# Design review: a minibinder for a fungal phosphotyrosine phosphatase domain

The target is a phosphotyrosine protein phosphatase I domain-containing protein from Ascomycota.

Target sequence: MGINVLFVCLGNICRSPMAEAVFRDVVKKQGLSDKFDLIDSCGTSNFHIGETPDSRSVDICKRNNVPVNHRARQLTEADFNKFDYIIGMDNSNVQDIKHVGKRVNKDSKYRAQVNKFGDWNTKDSGFGDIVDDPYYGGKDGFATNFKQVTYFTNQFLLKEL

Starting binder sequence: MSEEFRRRFQRLFDEFLEKFLRMVFQRFDPDESPEDFVRRFGKHFAYGIGHAYRKAKEEEERQ

Folding the sequences together gives this model.
Amino acid sequence: MGINVLFVCLGNICRSPMAEAVFRDVVKKQGLSDKFDLIDSCGTSNFHIGETPDSRSVDICKRNNVPVNHRARQLTEADFNKFDYIIGMDNSNVQDIKHVGKRVNKDSKYRAQVNKFGDWNTKDSGFGDIVDDPYYGGKDGFATNFKQVTYFTNQFLLKEL
Amino acid sequence: MSEEFRRRFQRLFDEFLEKFLRMVFQRFDPDESPEDFVRRFGKHFAYGIGHAYRKAKEEEERQ
Repeated sequence: MGINVLFVCLGNICRSPMAEAVFRDVVKKQGLSDKFDLIDSCGTSNFHIGETPDSRSVDICKRNNVPVNHRARQLTEADFNKFDYIIGMDNSNVQDIKHVGKRVNKDSKYRAQVNKFGDWNTKDSGFGDIVDDPYYGGKDGFATNFKQVTYFTNQFLLKEL
Repeated sequence: MSEEFRRRFQRLFDEFLEKFLRMVFQRFDPDESPEDFVRRFGKHFAYGIGHAYRKAKEEEERQ
């Protein structure tokens, strides 16, 4: 049985679809696809359900030859017993994830481990632990996020496999 | 101030508010402190009003 990984941000149009796409692409390019069964993303909010990712996230992924194919959905209670990892982009995402998990089981007795993606960061990476919401910024925020999630992906694969 | 812009923003804000209130009542934790409640849902609210305003601006540019 392969590992199931779910990336989570607020809207599921900027950060978490990018993280999902990058993660899937790196896994494929390193020949690790047989280690994973599900790679997906969702949002803590219901604001964008059914929408495709923000064009700025799509554009940065496209420039780096990373395919993006996703429609926004909201985190559900079922996800906690479907995924091995539920990974927030920032501390607010993790807080929201844990509140949903509390409704699944008050003692956190469910399949998923809840993390922040920056939990896989290293001391001298040049990145902070937080994948900041780039929604209201310029294109530089999306490029920074791309490099950051790529780095955290590679660290995840080194540590968890 | 453009009457068309005002109507667009109000419509988009009302759509956001309906979704926001539904989410709050589906996801609130009655044991959560008022401070934690505001910290958690305040970020969703700020995001949503900004999104509604941005979309109103984008629709104005199309016209």

All structures and binding outcomes here are computed predictions, with no experimental measurements behind them.

## The middle of helix 2

Step 1. The sequence containing H44Y is predicted to bind the target about as tightly as the starting design. In binder helix 2, His44 lies against target Leu10, Thr44, Ser45 and Phe47 and hydrogen-bonds to target Asp96. Tyrosine keeps these partners and adds a hydrogen bond to Thr44, while binder Lys43 gains a hydrogen bond to target Ser92 and a salt bridge to Asp96. The extra polar contacts bring no clear benefit, perhaps because they only replace bonds to water. The starting design remains the parent, the best design so far, on which the next mutation is made.

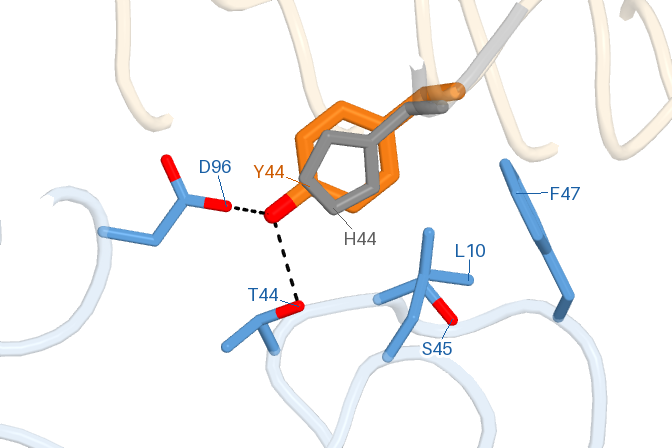
H44Y, with the old side chain in gray, the new one in orange, and target Leu10, Thr44, Ser45, Phe47 and Asp96 in blue. Each close-up shows one of several predicted models, with close polar atoms joined by dashes; a bond that most other predictions lack is treated as absent in the text.

Step 2. With R40Y/G50V present, the binder's hold on the target is expected to loosen sharply. In the parent, Arg40 rests against target Asp96 and His99 and hydrogen-bonds to the latter, while binder Gly50 only grazes target Tyr136. The variant cannot be placed reliably on the target, so its contacts are unknown. Losing the positive charge near Asp96 could be responsible, as could adding a branched side chain at position 50. Neither mutation is kept.

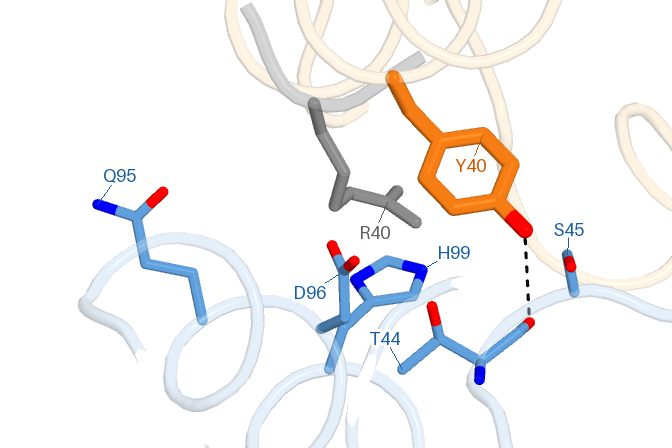
R40Y, shown with target Thr44, Ser45, Gln95, Asp96 and His99.

Step 3. Introducing R40K into the binder greatly decreases its predicted affinity. Lysine preserves the positive charge, yet again no dependable complex emerges. Since neither tyrosine nor lysine has stood in for arginine, the patch at target Asp96 and His99 probably needs more than charge, perhaps the reach and flat hydrogen-bonding end of the guanidinium group. The parent keeps Arg40.

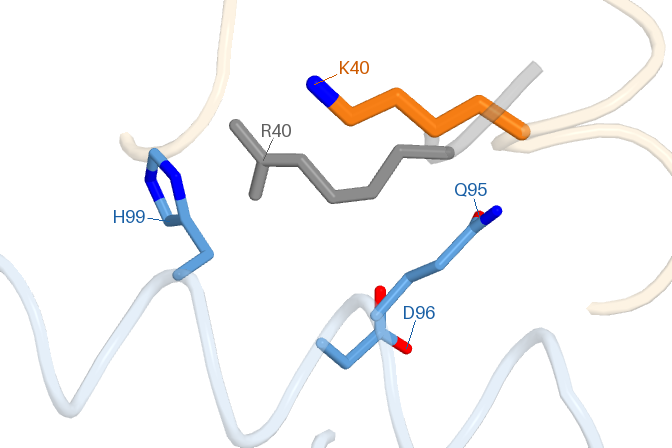
R40K beside target Gln95, Asp96 and His99.

Step 4. In the prediction, Y47H renders the binder no more or less sticky toward the target. Binder Tyr47 sits among target Leu10, Phe47, His48 and Tyr135, with a hydrogen bond to His48 and a backbone hydrogen bond to target Tyr136. Histidine retains both bonds and most of the packing, losing only that against His48. A smaller polar ring seems adequate here, but the parent is unchanged.

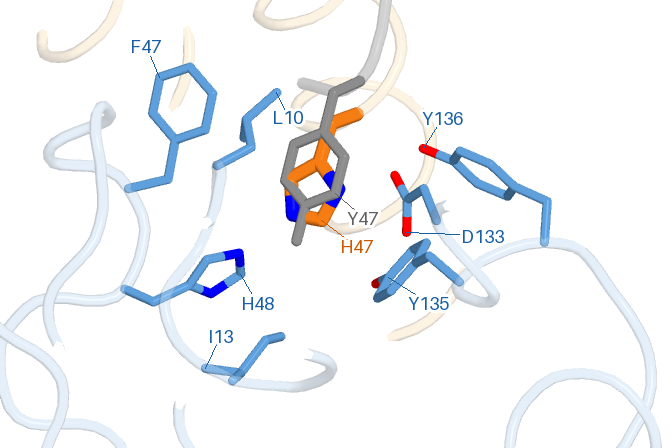
Y47H among target Leu10, Phe47, His48, Tyr135 and Tyr136.

Step 5. In this model, R39A appears to leave the binder no better or worse at binding. Binder Arg39 only brushes target Gln95, and alanine makes no consistent contact. Unlike its neighbour Arg40, this arginine appears dispensable, which fits its place at the edge of the interface. The mutation is not carried forward.

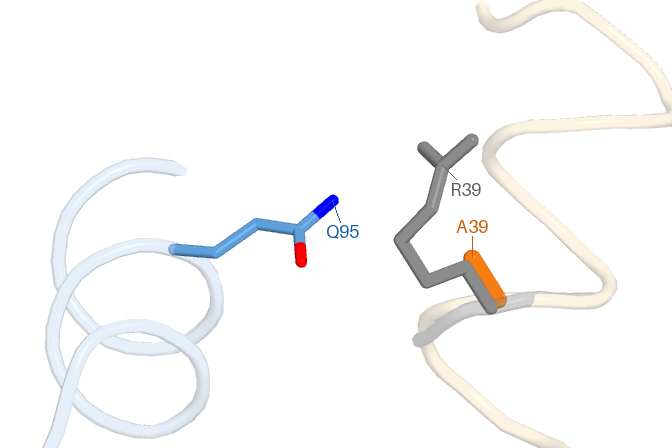
R39A near target Gln95.

## The connecting loop and helix 1

Step 6. The sequence containing E32S is predicted to bind more loosely. Glu32, in the loop between the binder's helices, leans on target His99 and hydrogen-bonds to it. With serine, the binding geometry is uncertain. A short, neutral side chain plausibly cannot reach the histidine as glutamate does, and the parent retains Glu32.

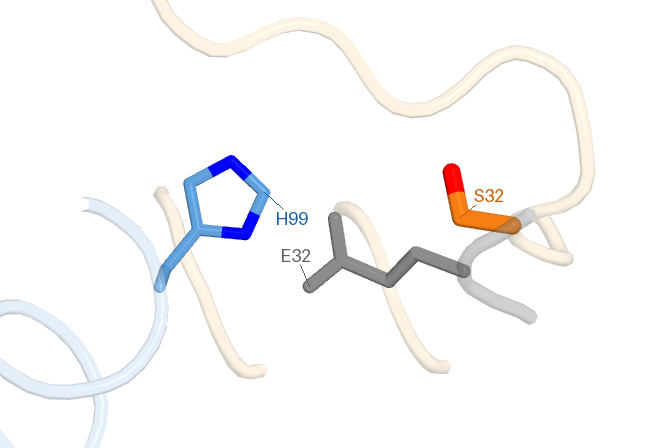
E32S beside target His99.

Step 7. With F16V in place, the binder's hold is expected to stay about the same. Phe16 in binder helix 1 touches target Phe47, and so does valine, suggesting that a smaller hydrophobic group can cover this side of the target's ring. The backbone hydrogen bond from binder Gln26 to target Arg103 disappears at no evident cost. The parent stays as it is.

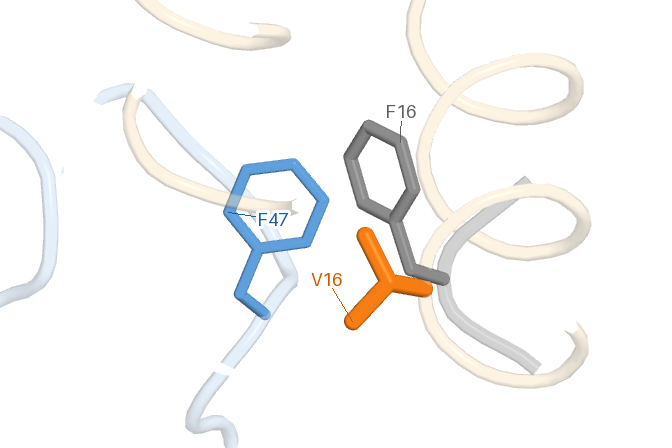
F16V next to target Phe47.

Step 8. Introducing M23L increases the binder's computed affinity. Both side chains extend from helix 1 to meet target Ser45 and Phe47. The contact changes lie nearby: binder Gln26 gains a hydrogen bond to target Gln74, the backbone of binder Phe28 gains one to target Arg103, and binder Arg27 stops resting on Gln74. Leucine is branched and less flexible than methionine, and may seat this end of the helix more favorably. The M23L design becomes the parent.

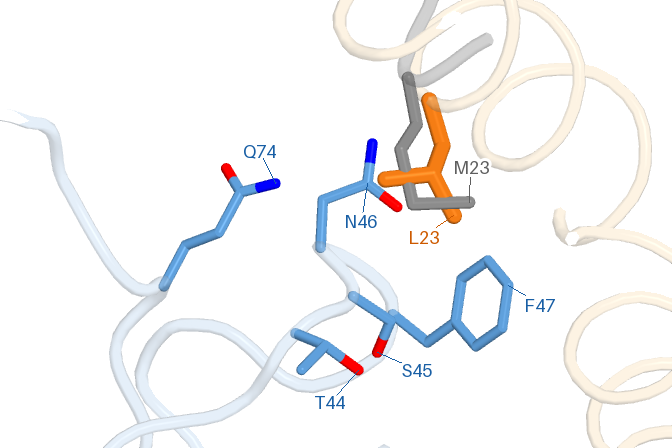
M23L with target Thr44, Ser45, Asn46, Phe47 and Gln74.

Step 9. As modelled, L23M/Q26E renders the binder less sticky toward the target. The restored methionine still meets target Ser45 and Phe47. Binder Glu26, however, loses the glutamine's hydrogen bonds to target Gln74 and Arg103, barely reaching the arginine despite their opposite charges, and binder Phe28 loses its backbone bond to Arg103. Because the pair also undoes the previous step, the decline cannot be assigned to Q26E. Both mutations are dropped.

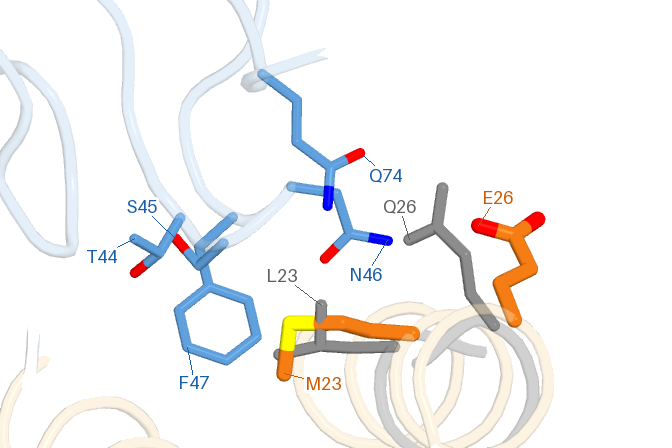
L23M/Q26E with target Thr44, Ser45, Asn46, Phe47 and Gln74.

Step 10. In this model, Q26S/R27E appears to leave the binder far worse at binding. The parent's Gln26 bonds to target Gln74 and Arg103, while its Arg27 hydrogen-bonds to the backbone of target Leu75 and lies against target Val100. The variant has no trustworthy placement. Serine may be too short to reach Gln74, and glutamate cannot donate a hydrogen bond as arginine does, but the two effects are not separated. The parent is retained.

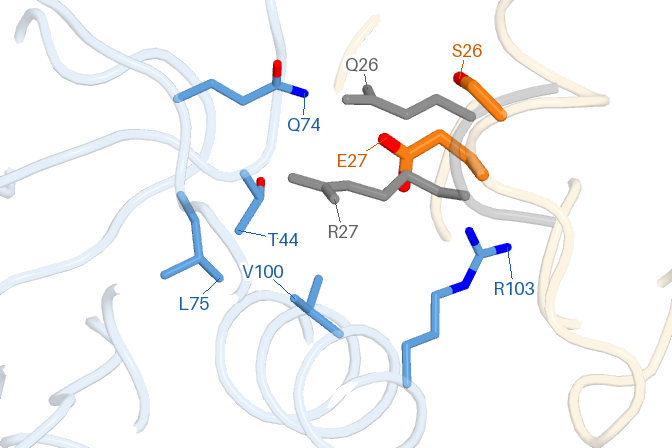
Q26S/R27E laid onto the parent's pose, with target Thr44, Gln74, Leu75, Val100 and Arg103.

## Helix positions outside the contact surface

Step 11. The sequence containing R8L/V38G is predicted to bind more tightly. Neither position 8 in binder helix 1 nor position 38 in helix 2 makes lasting contact with the target, before or after. At the interface, binder His44 ceases to touch target Ser45, which does not explain the gain. An effect on how the helices settle together is possible, and neither mutation can be credited alone. Both join M23L in the new parent.

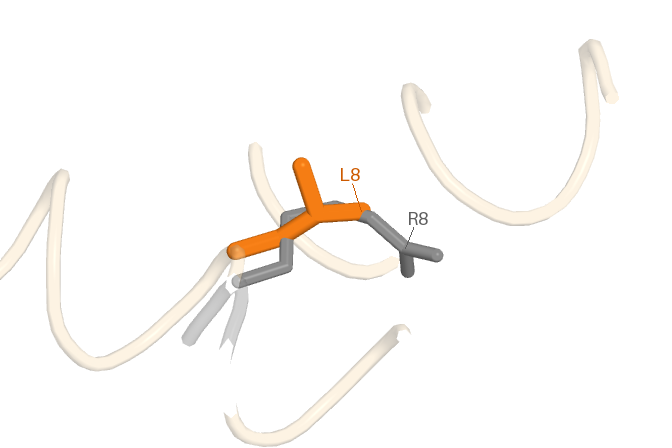
R8L, with no target residue close enough to be drawn.

## Around target Phe47, His48 and Tyr135

Step 12. Once L23F is present, the binder's hold is expected to loosen greatly. Phenylalanine keeps leucine's contacts with target Ser45 and Phe47 and also reaches target Thr44. Binder Arg27 gains a hydrogen bond to the Thr44 backbone, and binder Tyr47 gains contact with target Tyr135. These additions do not account for the decline; one possibility is that the rigid ring is too bulky to sit comfortably here. The parent keeps Leu23.

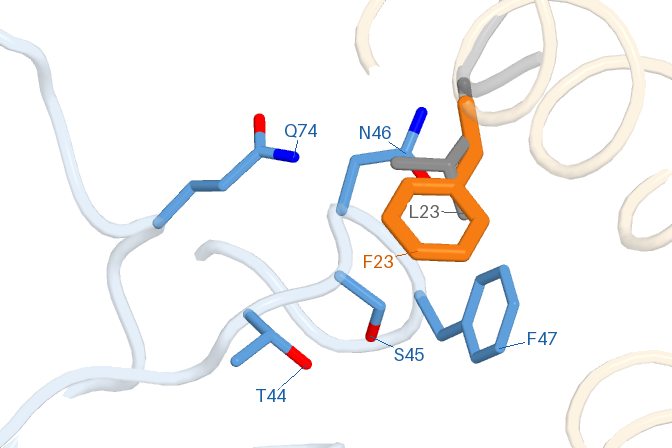
L23F with target Thr44, Ser45, Asn46, Phe47 and Gln74.

Step 13. Introducing Y47H/H51L into helix 2 decreases the predicted affinity. Binder His47 still touches target Leu10 and Phe47 and hydrogen-bonds to target His48, but no longer packs against it. Binder Leu51 keeps the contact with His48 and loses the one with target Tyr135. Binder His44 gains contacts with target Thr44 and Ser45, and binder Lys55 forms a salt bridge with target Glu51, without offsetting the loss. Y47H alone is neutral in step 4, which casts suspicion on H51L, although that comparison uses a different parent. Neither is adopted.

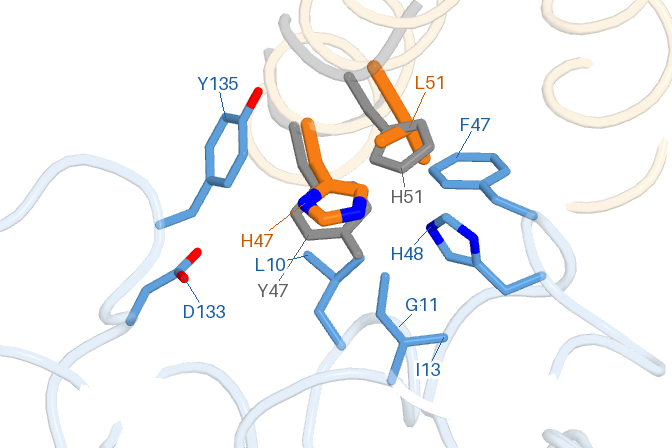
Y47H/H51L among target Leu10, Phe47, His48 and Tyr135.

Step 14. By this calculation, A46M renders the binder about as sticky as before. Ala46 in binder helix 2 only skims target Tyr136, and methionine does no more. The longer hydrophobic side chain apparently finds no additional target surface to cover, and alanine stays.

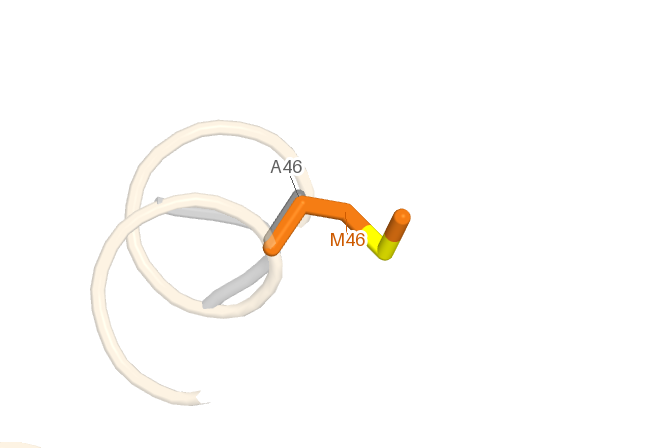
A46M, with no target residue near enough to appear.

Step 15. In this model, L23M appears to leave the binder much worse at binding. Methionine again meets target Ser45 and Phe47, but binder Gln26 loses its hydrogen bond to target Gln74, and binder Arg54 comes away from target Tyr135. Binder Arg27, His44 and Tyr47 gain contacts with target Gln74, Ser45 and Tyr135, respectively, which do not compensate. This isolated reversal agrees with step 8. Leucine outperforms both flexible methionine and bulky phenylalanine, so shape probably matters beyond hydrophobicity, and Leu23 remains.

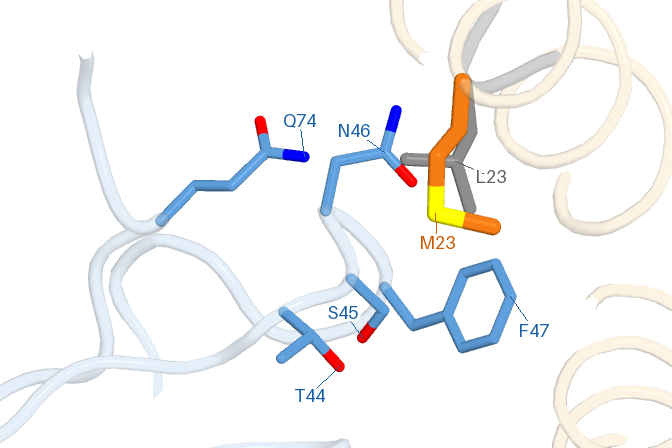
L23M with target Thr44, Ser45, Asn46, Phe47 and Gln74.

## The loop facing target His99 and Arg103

Step 16. The sequence containing E32F is predicted to bind far more loosely. Phenylalanine offers bulk but cannot reproduce the hydrogen bond from binder Glu32 to target His99, and the modelled complex is too uncertain to read. Together with E32S, this suggests that the position needs both reach and a hydrogen-bond acceptor. The mutation is set aside.

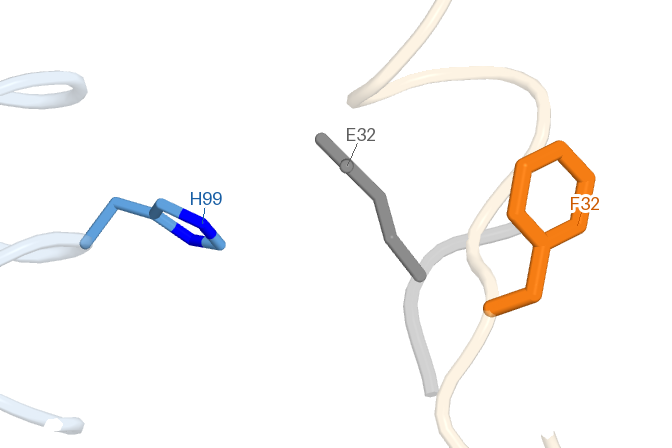
E32F beside target His99.

Step 17. With F28D present, the binder's hold is expected to weaken severely. Phe28 in the binder loop bonds to target Arg103 through its backbone, which aspartate could in principle also do, yet the variant finds no reliable binding position. That contact therefore does not explain the result. The ring may support the loop from within the binder, a role poorly suited to a small charged group. The parent keeps Phe28.

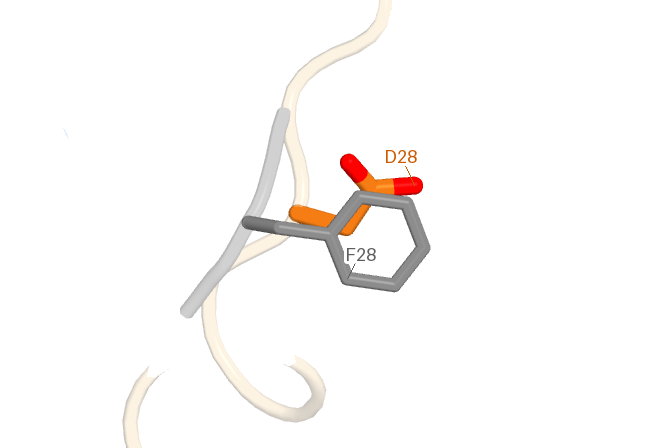
F28D, with no target residue within drawing range.

## The whole interface

The best design is the one from step 11, carrying R8L/M23L/V38G. It is predicted to bind far better than the starting design, and its interface is modelled with confidence.

Final binder sequence: MSEEFRRLFQRLFDEFLEKFLRLVFQRFDPDESPEDFGRRFGKHFAYGIGHAYRKAKEEEERQ

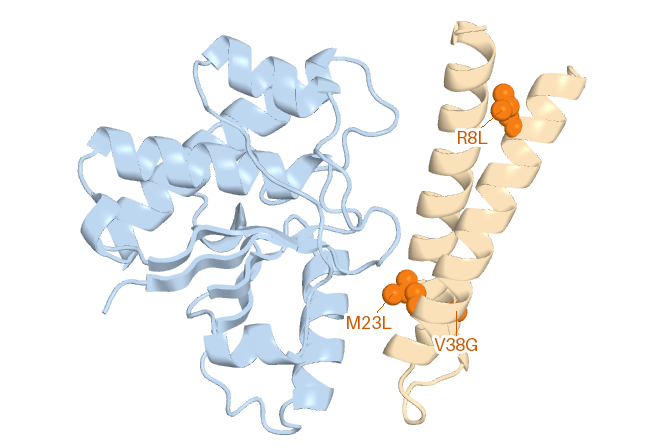
The final complex, with the target in pale blue, the binder in pale orange, and side chains that differ from the start as orange spheres.

The predictions favor a binder that surrounds target Phe47, here using Phe16, Lys19, Phe20 and Leu23 from helix 1 and His44 and Tyr47 from helix 2. Binder position 23 is selective and prefers leucine. Others are more forgiving: valine at 16, tyrosine at 44 and histidine at 47 are each tolerated alone in the starting design. Polar rings suit positions 44 and 47, where they combine packing with hydrogen bonds to target Asp96 and His48, respectively. Binder His51, against target His48 and Tyr135, is probably worth keeping.

On the polar side of the site, the predictions favor binder Arg40 against target Asp96 and His99, and binder Glu32 hydrogen-bonded to His99. They also favor retaining binder Gln26 and Arg27, which bond to target Gln74 and the Leu75 backbone, and binder Phe28, whose backbone meets target Arg103. In the final model, binder Asp29 adds a salt bridge to target Lys102. Away from the interface, R8L/V38G is favored as a pair, for reasons the contacts do not reveal.

The changes to avoid in the binder are methionine or phenylalanine at 23, aspartate at 28, serine or phenylalanine at 32, and even the conservative lysine at 40, along with the pairs R40Y/G50V, L23M/Q26E, Q26S/R27E and Y47H/H51L. Added contacts alone are a poor guide on this target: the predictions favor a well-fitting side chain beside target Phe47 and intact polar contacts around target His99.